Nanobody recognition of a bacterial YdcH family protein

A histidine followed by two prolines, just short of the C-terminus, is the most distinctive residue of this site on a bacterial YdcH family protein. It sits in a loop beside a largely nonpolar helical surface. The binder is a 118-residue nanobody, numbered sequentially along its chain rather than by an antibody scheme.

Target sequence: MPVPHDLLADLHVTADAFQALIDKDQTLHGLHKEYNAKDKEVLAAEKNGTNDAAVTRLRRERLLIKDKIERIIHPPK

Starting nanobody: QVQLQESGGGLVQAGGSLRLSCAASGSISNAYSVGWYRQAPGKEREFVAAIYLESIILYADSVKGRFTISRDNAKNTVYLQMNSLKPEDTAVYYCAVRLSVSPSDYYWGQGTQVTVSS

A model of the two together, with the target as the first chain:
Amino acid sequence: MPVPHDLLADLHVTADAFQALIDKDQTLHGLHKEYNAKDKEVLAAEKNGTNDAAVTRLRRERLLIKDKIERIIHPPK
Amino acid sequence: QVQLQESGGGLVQAGGSLRLSCAASGSISNAYSVGWYRQAPGKEREFVAAIYLESIILYADSVKGRFTISRDNAKNTVYLQMNSLKPEDTAVYYCAVRLSVSPSDYYWGQGTQVTVSS
Repeated sequence: MPVPHDLLADLHVTADAFQALIDKDQTLHGLHKEYNAKDKEVLAAEKNGTNDAAVTRLRRERLLIKDKIERIIHPPK
Repeated sequence: QVQLQESGGGLVQAGGSLRLSCAASGSISNAYSVGWYRQAPGKEREFVAAIYLESIILYADSVKGRFTISRDNAKNTVYLQMNSLKPEDTAVYYCAVRLSVSPSDYYWGQGTQVTVSS
């Protein structure tokens, strides 16, 4: 995973299209807020030298939120 | 539940055009999304284009400016106009519809082959 996460690039959506989606889809809007909050936690933990197990757990939680967003936007494989 | 059937594929020379159709067995006017995906041999299926929430249109970077998605709700049909075709567009093209945010509410067509000769 890239260290600076580009959620929109990974989902193959433009910023304008994603903003339009979250304006009309409350579930997607909530997940985007959760993703941003988790991303801030990950970045803070990486910067502060938090132990490896805690950083790994936070990264996994961020990935799970991203997967939920992706499943709304694109079909499951 | 909805059944989807693609048509309009075929063999075309590079630079040519094709129009794909996806006929749905029931109403798709309120679907969360309607769209097109494609799969080339030996590759994973990839996103091409979709309409979300009736009006939000998204294209993959590789087709933007060349492909146009549209739909006709009266006919329950989704279209993909493909212009300026390239050999790398060669793939089986699948129609997909998501009726709601439920994971089980995604439906696929059987696919239509598009082959672009150089």

All structures and outcomes here come from computed predictions of the interface, and no affinity has been measured.

At the outset, the nanobody's CDR2 lies along the target helix spanning A17 to K24, while CDR1 meets target D25 and I72. CDR3 and framework residues surround the target's H74, P75 and P76. Each step mutates the current lead, initially the starting nanobody, and is compared with it. Mutations are always in the binder.

Step 1. Y52I replaces a CDR2 tyrosine that rests against target L21 and I73 and hydrogen-bonds to the I73 backbone. Predicted binding is essentially unchanged, and the mutation is not kept. I52 retains only the L21 contact. Elsewhere, binder F47 reaches target H12, and binder E44 loses its salt bridge to target K77. Other contacts may compensate for the missing tyrosine.

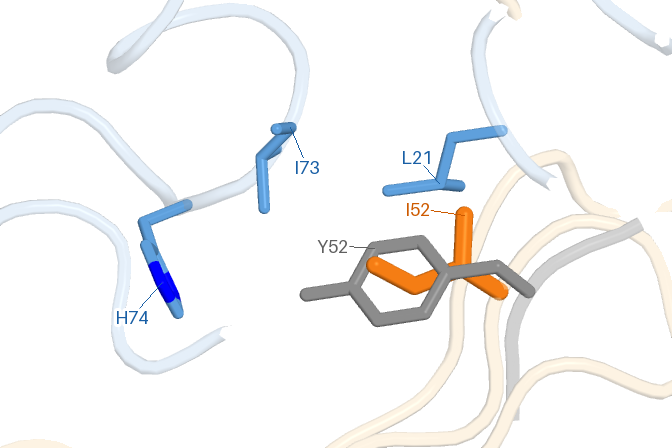
Y52I near target L21, I73 and H74, with the old side chain gray, the new one orange and target residues blue. Only one of the repeated predictions is pictured each time, with dashes for its possible hydrogen bonds; only those that persist from model to model count as bonds in the text.

Step 2. Y32F removes the hydroxyl from a CDR1 tyrosine that hydrogen-bonds to target D25 and touches D25 and I72. The mutation is predicted to be beneficial, and the variant becomes the current lead. F32 gives up the hydrogen bond but adds target L28, and binder V101 now meets target T27 and I72, although binder Y106 loses target H74. A wholly nonpolar ring probably suits the leucine and isoleucine here better.

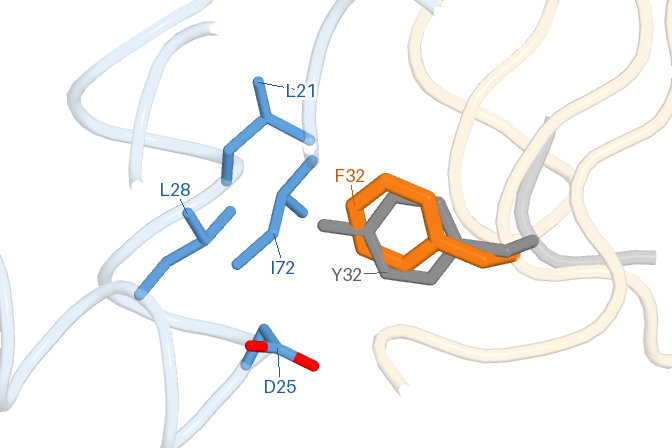
Y32F with target L21, D25, L28 and I72.

Step 3. Y106M puts methionine in place of the CDR3 tyrosine lying against target P75 and P76. Predicted binding is greatly reduced. No reliable arrangement of the complex emerges. Aromatic faces stack well against proline rings, and a flexible methionine may be a poor substitute.

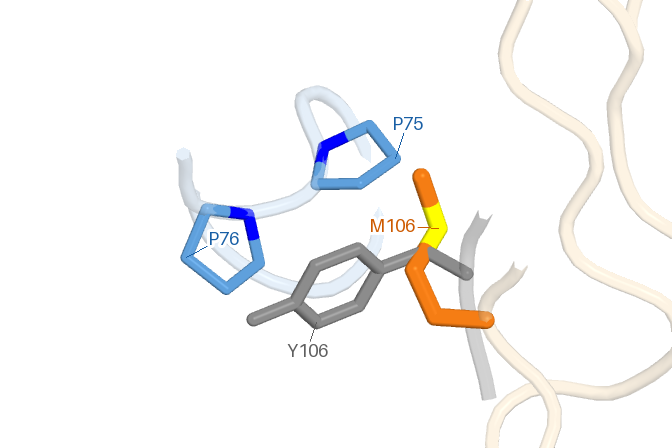
Y106M beside target P75 and P76.

Step 4. R98Q alters a CDR3 arginine that hydrogen-bonds to the backbone of target R71 and leans on I72. The change is expected to hurt. Q98 bonds to the I72 backbone instead, while binder Y106 takes up the R71 backbone. Arginine's reach and positive charge may better suit this helix end, where backbone carbonyls tend to be exposed.

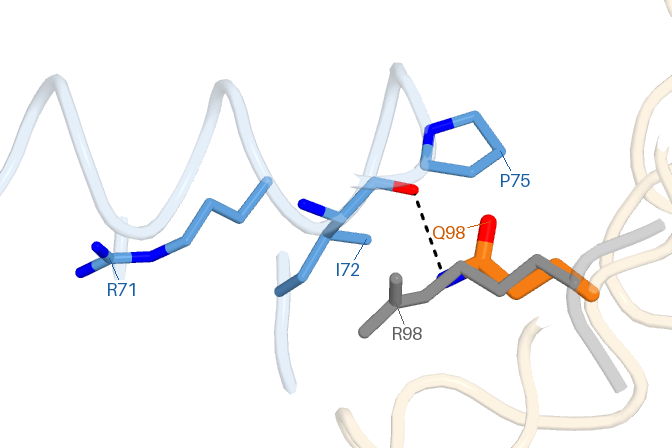
R98Q with target R71, I72 and P75.

Step 5. F32I and Y52S are made together. F32 touches target D25, L28 and I72, and Y52 engages L21 and I73. The predicted effect is strongly negative. The variant has no dependable docked structure. Losing both rings plausibly strips too much cover from the nonpolar surface, but the mutations' shares cannot be separated.

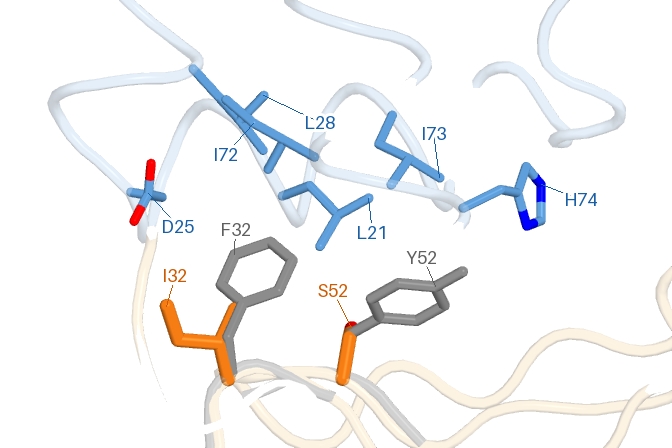
F32I and Y52S, overlaid on the earlier design's pose, with target L21, D25, L28, I72, I73 and H74.

Step 6. Y106N substitutes a small amide for the tyrosine against target P75 and P76. This is computed to be highly unfavorable, and the binder cannot be placed with confidence. Since both a polar and a nonpolar replacement fare badly, the prolines seem to call for a flat ring.

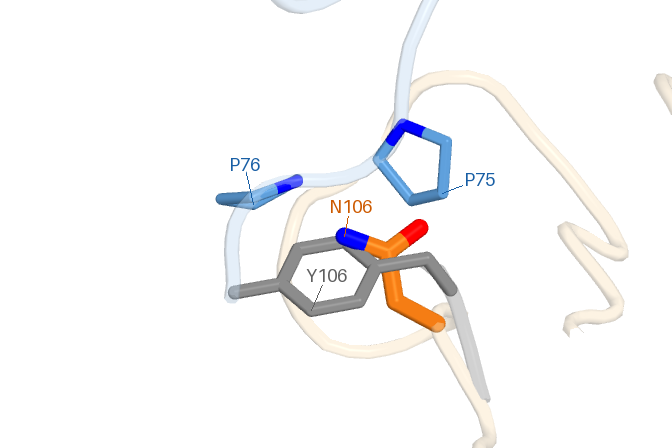
Y106N beside target P75 and P76.

Step 7. Y52I is tried again, now alongside F32, with Y52 still contacting target L21 and I73 and bonding to the I73 backbone. This time predicted binding is sharply reduced, and no convincing complex forms. The only sequence difference from step 1 is Y32F. Perhaps the interface can spare the hydrogen bond of either tyrosine but not both, though the contacts do not establish this.

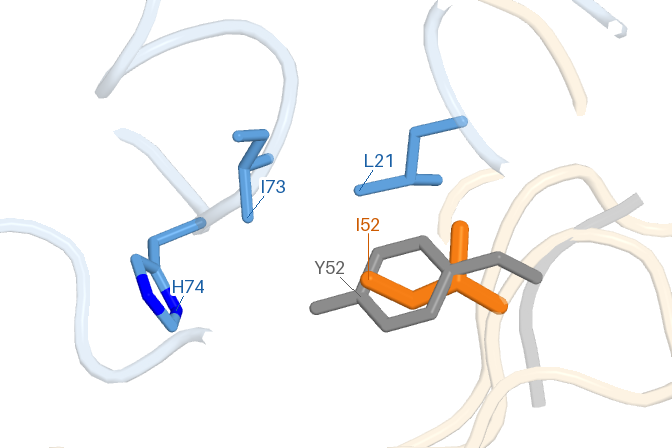
Y52I with target L21, I73 and H74.

Step 8. V101A shortens the CDR3 valine that touches target T27 and I72. The mutation is predicted to be severely deleterious, leaving the binding geometry uncertain. Valine's branched side chain probably fills space beside I72 that alanine cannot.

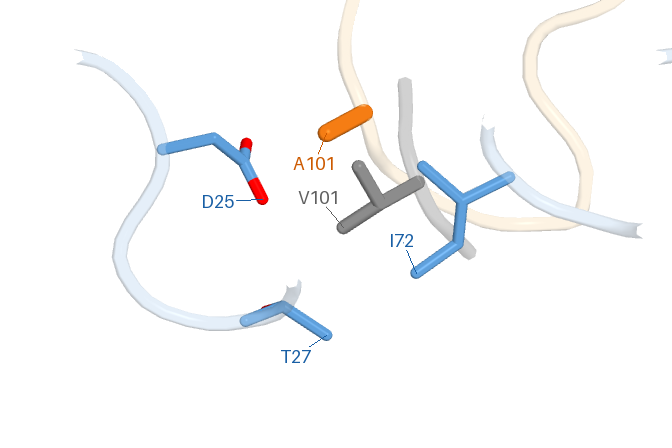
V101A with target D25, T27 and I72.

Step 9. L58N and Y106W are introduced together. L58, in CDR2, touches target V13, and Y106 lies against P75 and P76. Predicted binding is improved, and the double mutant becomes the current lead. N58 hydrogen-bonds to the backbone of target H12 and T14 and touches V13 and A17, while W106 spreads over I73, H74 and P75. Binder R45 gains a bond to the target's P76 backbone, and binder F32 and L53 reach target L21, although binder R98 loses I72. An amide suits exposed loop backbone and an indole offers a broader face, but neither mutation can be credited alone.

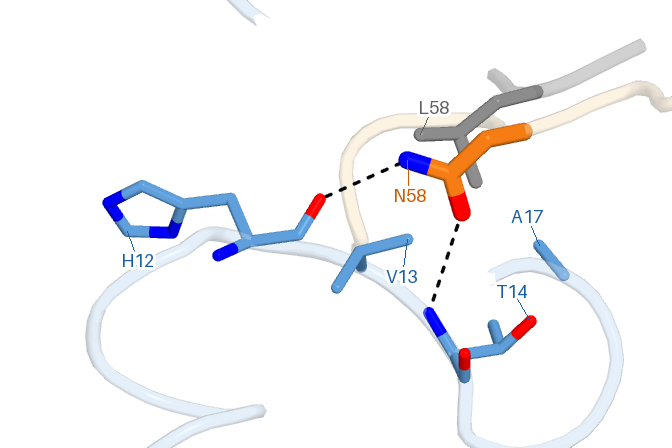
L58N with target H12, V13, T14 and A17.

Step 10. V101A is repeated in the new lead, where the valine still meets target T27 and I72. The predicted effect is negative. A101 makes no lasting contact, and binder F32 loses target L21 and L28, despite gains by binder Y37 at H74 and R98 at I72. The valine may help seat F32 as well as supplying its own contacts.

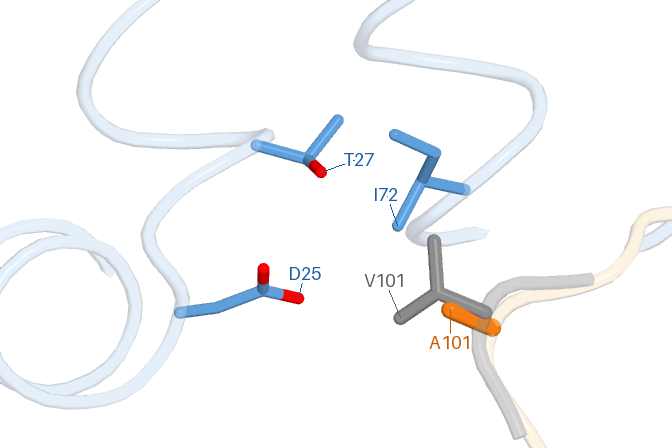
V101A near target D25, T27 and I72.

Step 11. Y52A trims to a methyl group the tyrosine that spans target L21 and I73 and bonds to the I73 backbone. It is expected to hurt badly, and no trustworthy pose is found. Every variant that carries F32 and lacks Y52 has fared poorly, suggesting that this background depends on the ring, its hydroxyl or both.

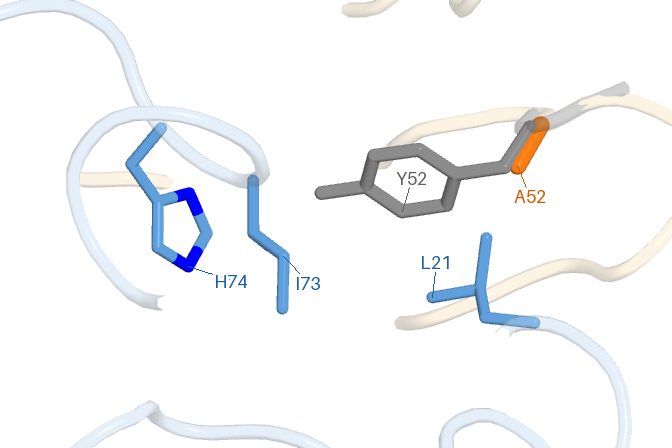
Y52A, overlaid on the earlier design's pose, with target L21, I73 and H74.

Step 12. I56W enlarges a CDR2 isoleucine nestled against target A17, A20 and L21. The change is computed to be very unfavorable. The complex has no well-defined structure. The small alanines let the helix come close, probably leaving too little room for an indole.

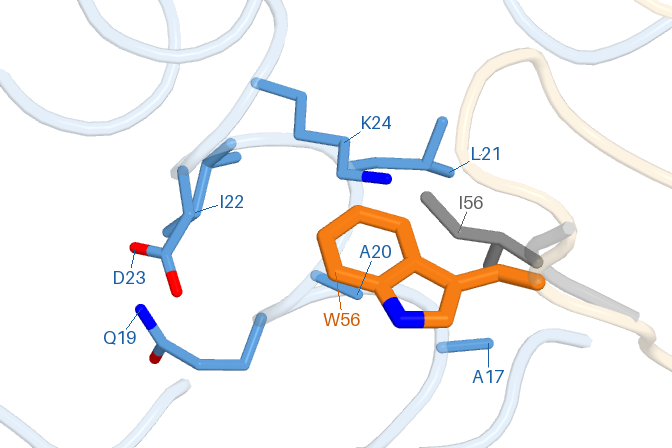
I56W, overlaid on the earlier design's pose, with target A17, Q19, A20, L21, I22, D23 and K24.

Step 13. P103R replaces a CDR3 proline that has no persistent contact with the target. It is expected to help, and the variant becomes the current lead. R103 makes no persistent contact either, so the contacts do not explain the gain. An effect on loop shape is one possibility.

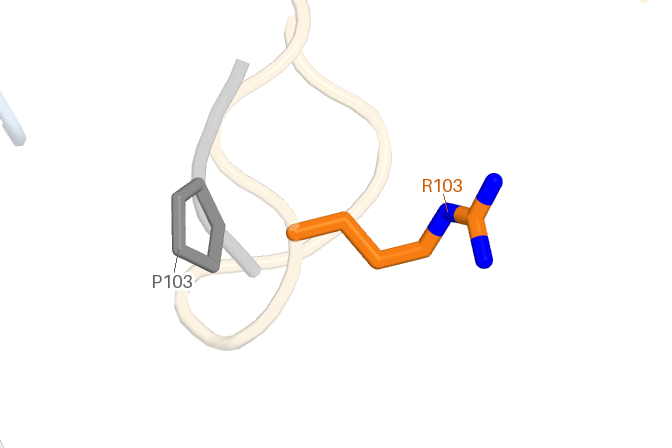
P103R, with no target residue close enough to be drawn.

Step 14. I56Y brings a phenol ring to the position facing target A17, A20 and L21. Predicted binding is markedly reduced. Y56 touches D16, A17 and A20 but leaves L21. Binder Y37, F47 and L53 gain contacts, but binder F32 loses target L28, and the backbone bonds from binder N58 to H12 and R98 to R71 disappear. As with tryptophan, excess bulk probably displaces the binder.

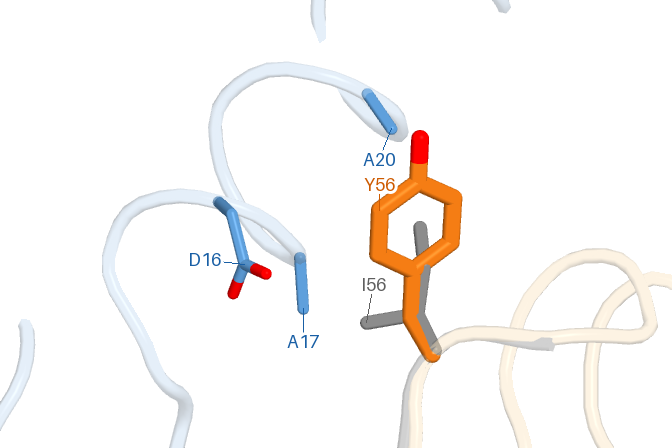
I56Y with target D16, A17 and A20, the old binder overlaid on the new pose.

Step 15. L53I and I57V alter CDR2, where L53 contacts target L21 and K24 and I57 only grazes A17. The pair is predicted to be roughly neutral and is not kept. I53 and V57 reproduce the earlier contacts, as might be expected of conservative aliphatic exchanges.

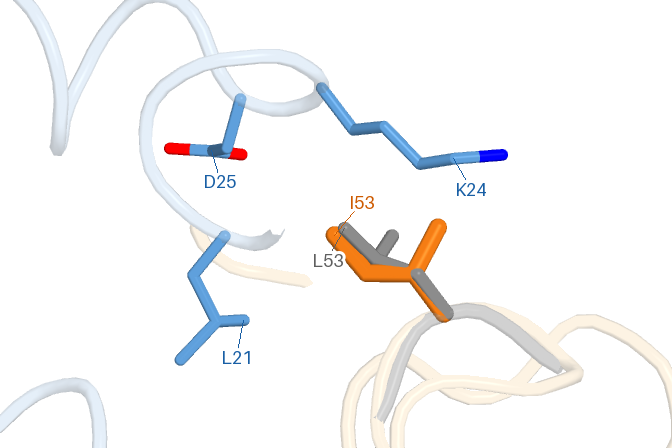
L53I with target L21, K24 and D25.

Step 16. F32D puts a carboxylate where phenylalanine meets target L21, L28 and I72. The mutation is predicted to be strongly deleterious, and no credible binding mode remains. Burying a charge among these nonpolar side chains is likely to be costly, and nearby target D25 may repel it.

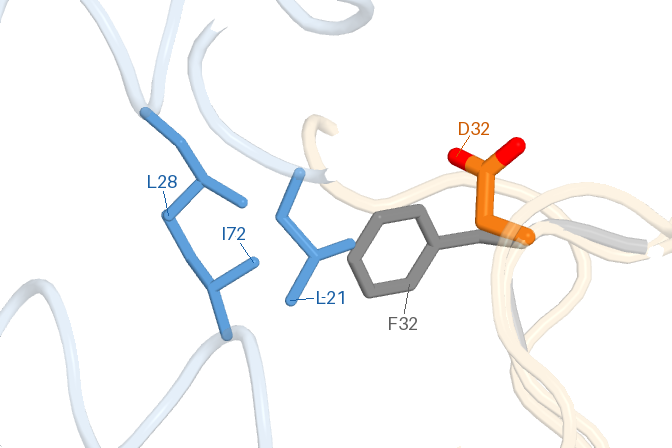
F32D, overlaid on the earlier design's pose, with target L21, L28 and I72.

Step 17. R98S shortens the arginine that bonds to the target's R71 backbone and once again touches I72. The change is computed to be unfavorable. S98 holds no stable contact, and binder R45 loses its bond to the target's P76 backbone. Like glutamine, serine apparently lacks the length or charge that serves this spot.

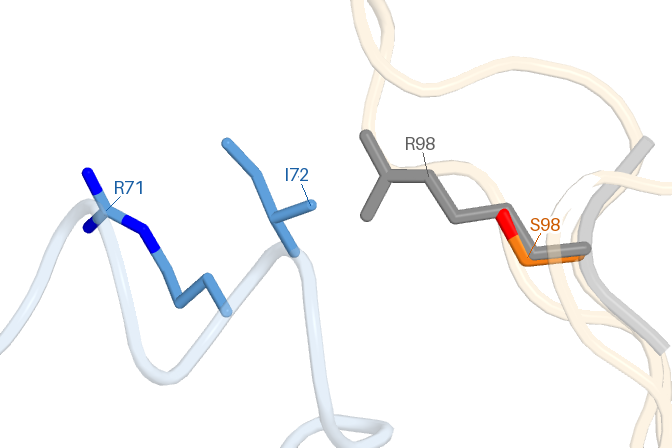
R98S with target R71 and I72.

The best design is the lead from step 13, carrying Y32F, L58N, P103R and Y106W. Its predicted binding is greatly improved over the start, and its interface is modelled with confidence.

Final nanobody: QVQLQESGGGLVQAGGSLRLSCAASGSISNAFSVGWYRQAPGKEREFVAAIYLESIINYADSVKGRFTISRDNAKNTVYLQMNSLKPEDTAVYYCAVRLSVSRSDWYWGQGTQVTVSS

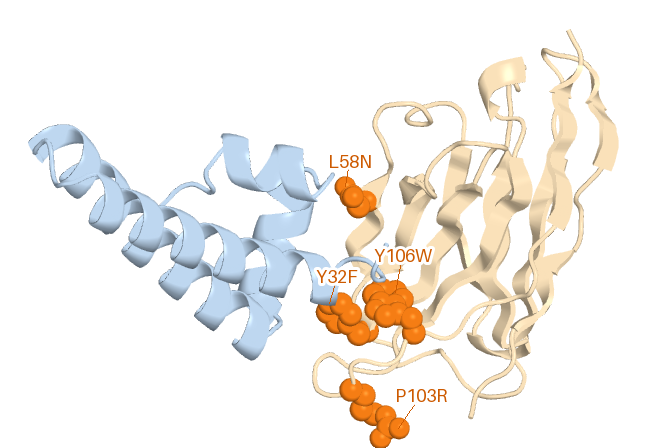
The final complex, with the target pale blue, the binder pale orange and side chains that differ from the start as orange spheres.

The predictions favor a binder that covers the target's nonpolar center with rings: phenylalanine at binder position 32 against target L21, L28 and I72, and tyrosine at 52 against L21 and I73. Compact aliphatic residues complete this cover, with isoleucine at 56 facing target A17, A20 and L21, and valine at 101 beside T27 and I72. The target's proline-rich tail favors an aromatic residue at binder position 106, supported by framework Y37, F47 and W108.

Around the edges, the preferred polar contacts are mostly to target backbone: arginine at 98 to R71, and asparagine at 58 to H12 and T14, though the latter is tested only together with W106. Arginine at 103 is favored without an evident contact, and 53 and 57 tolerate the conservative changes tried together. The predictions argue against negative charge at 32, bulky rings at 56, nonaromatic residues at 106, shorter side chains at 98 or 101, and removal of Y52 once F32 is present.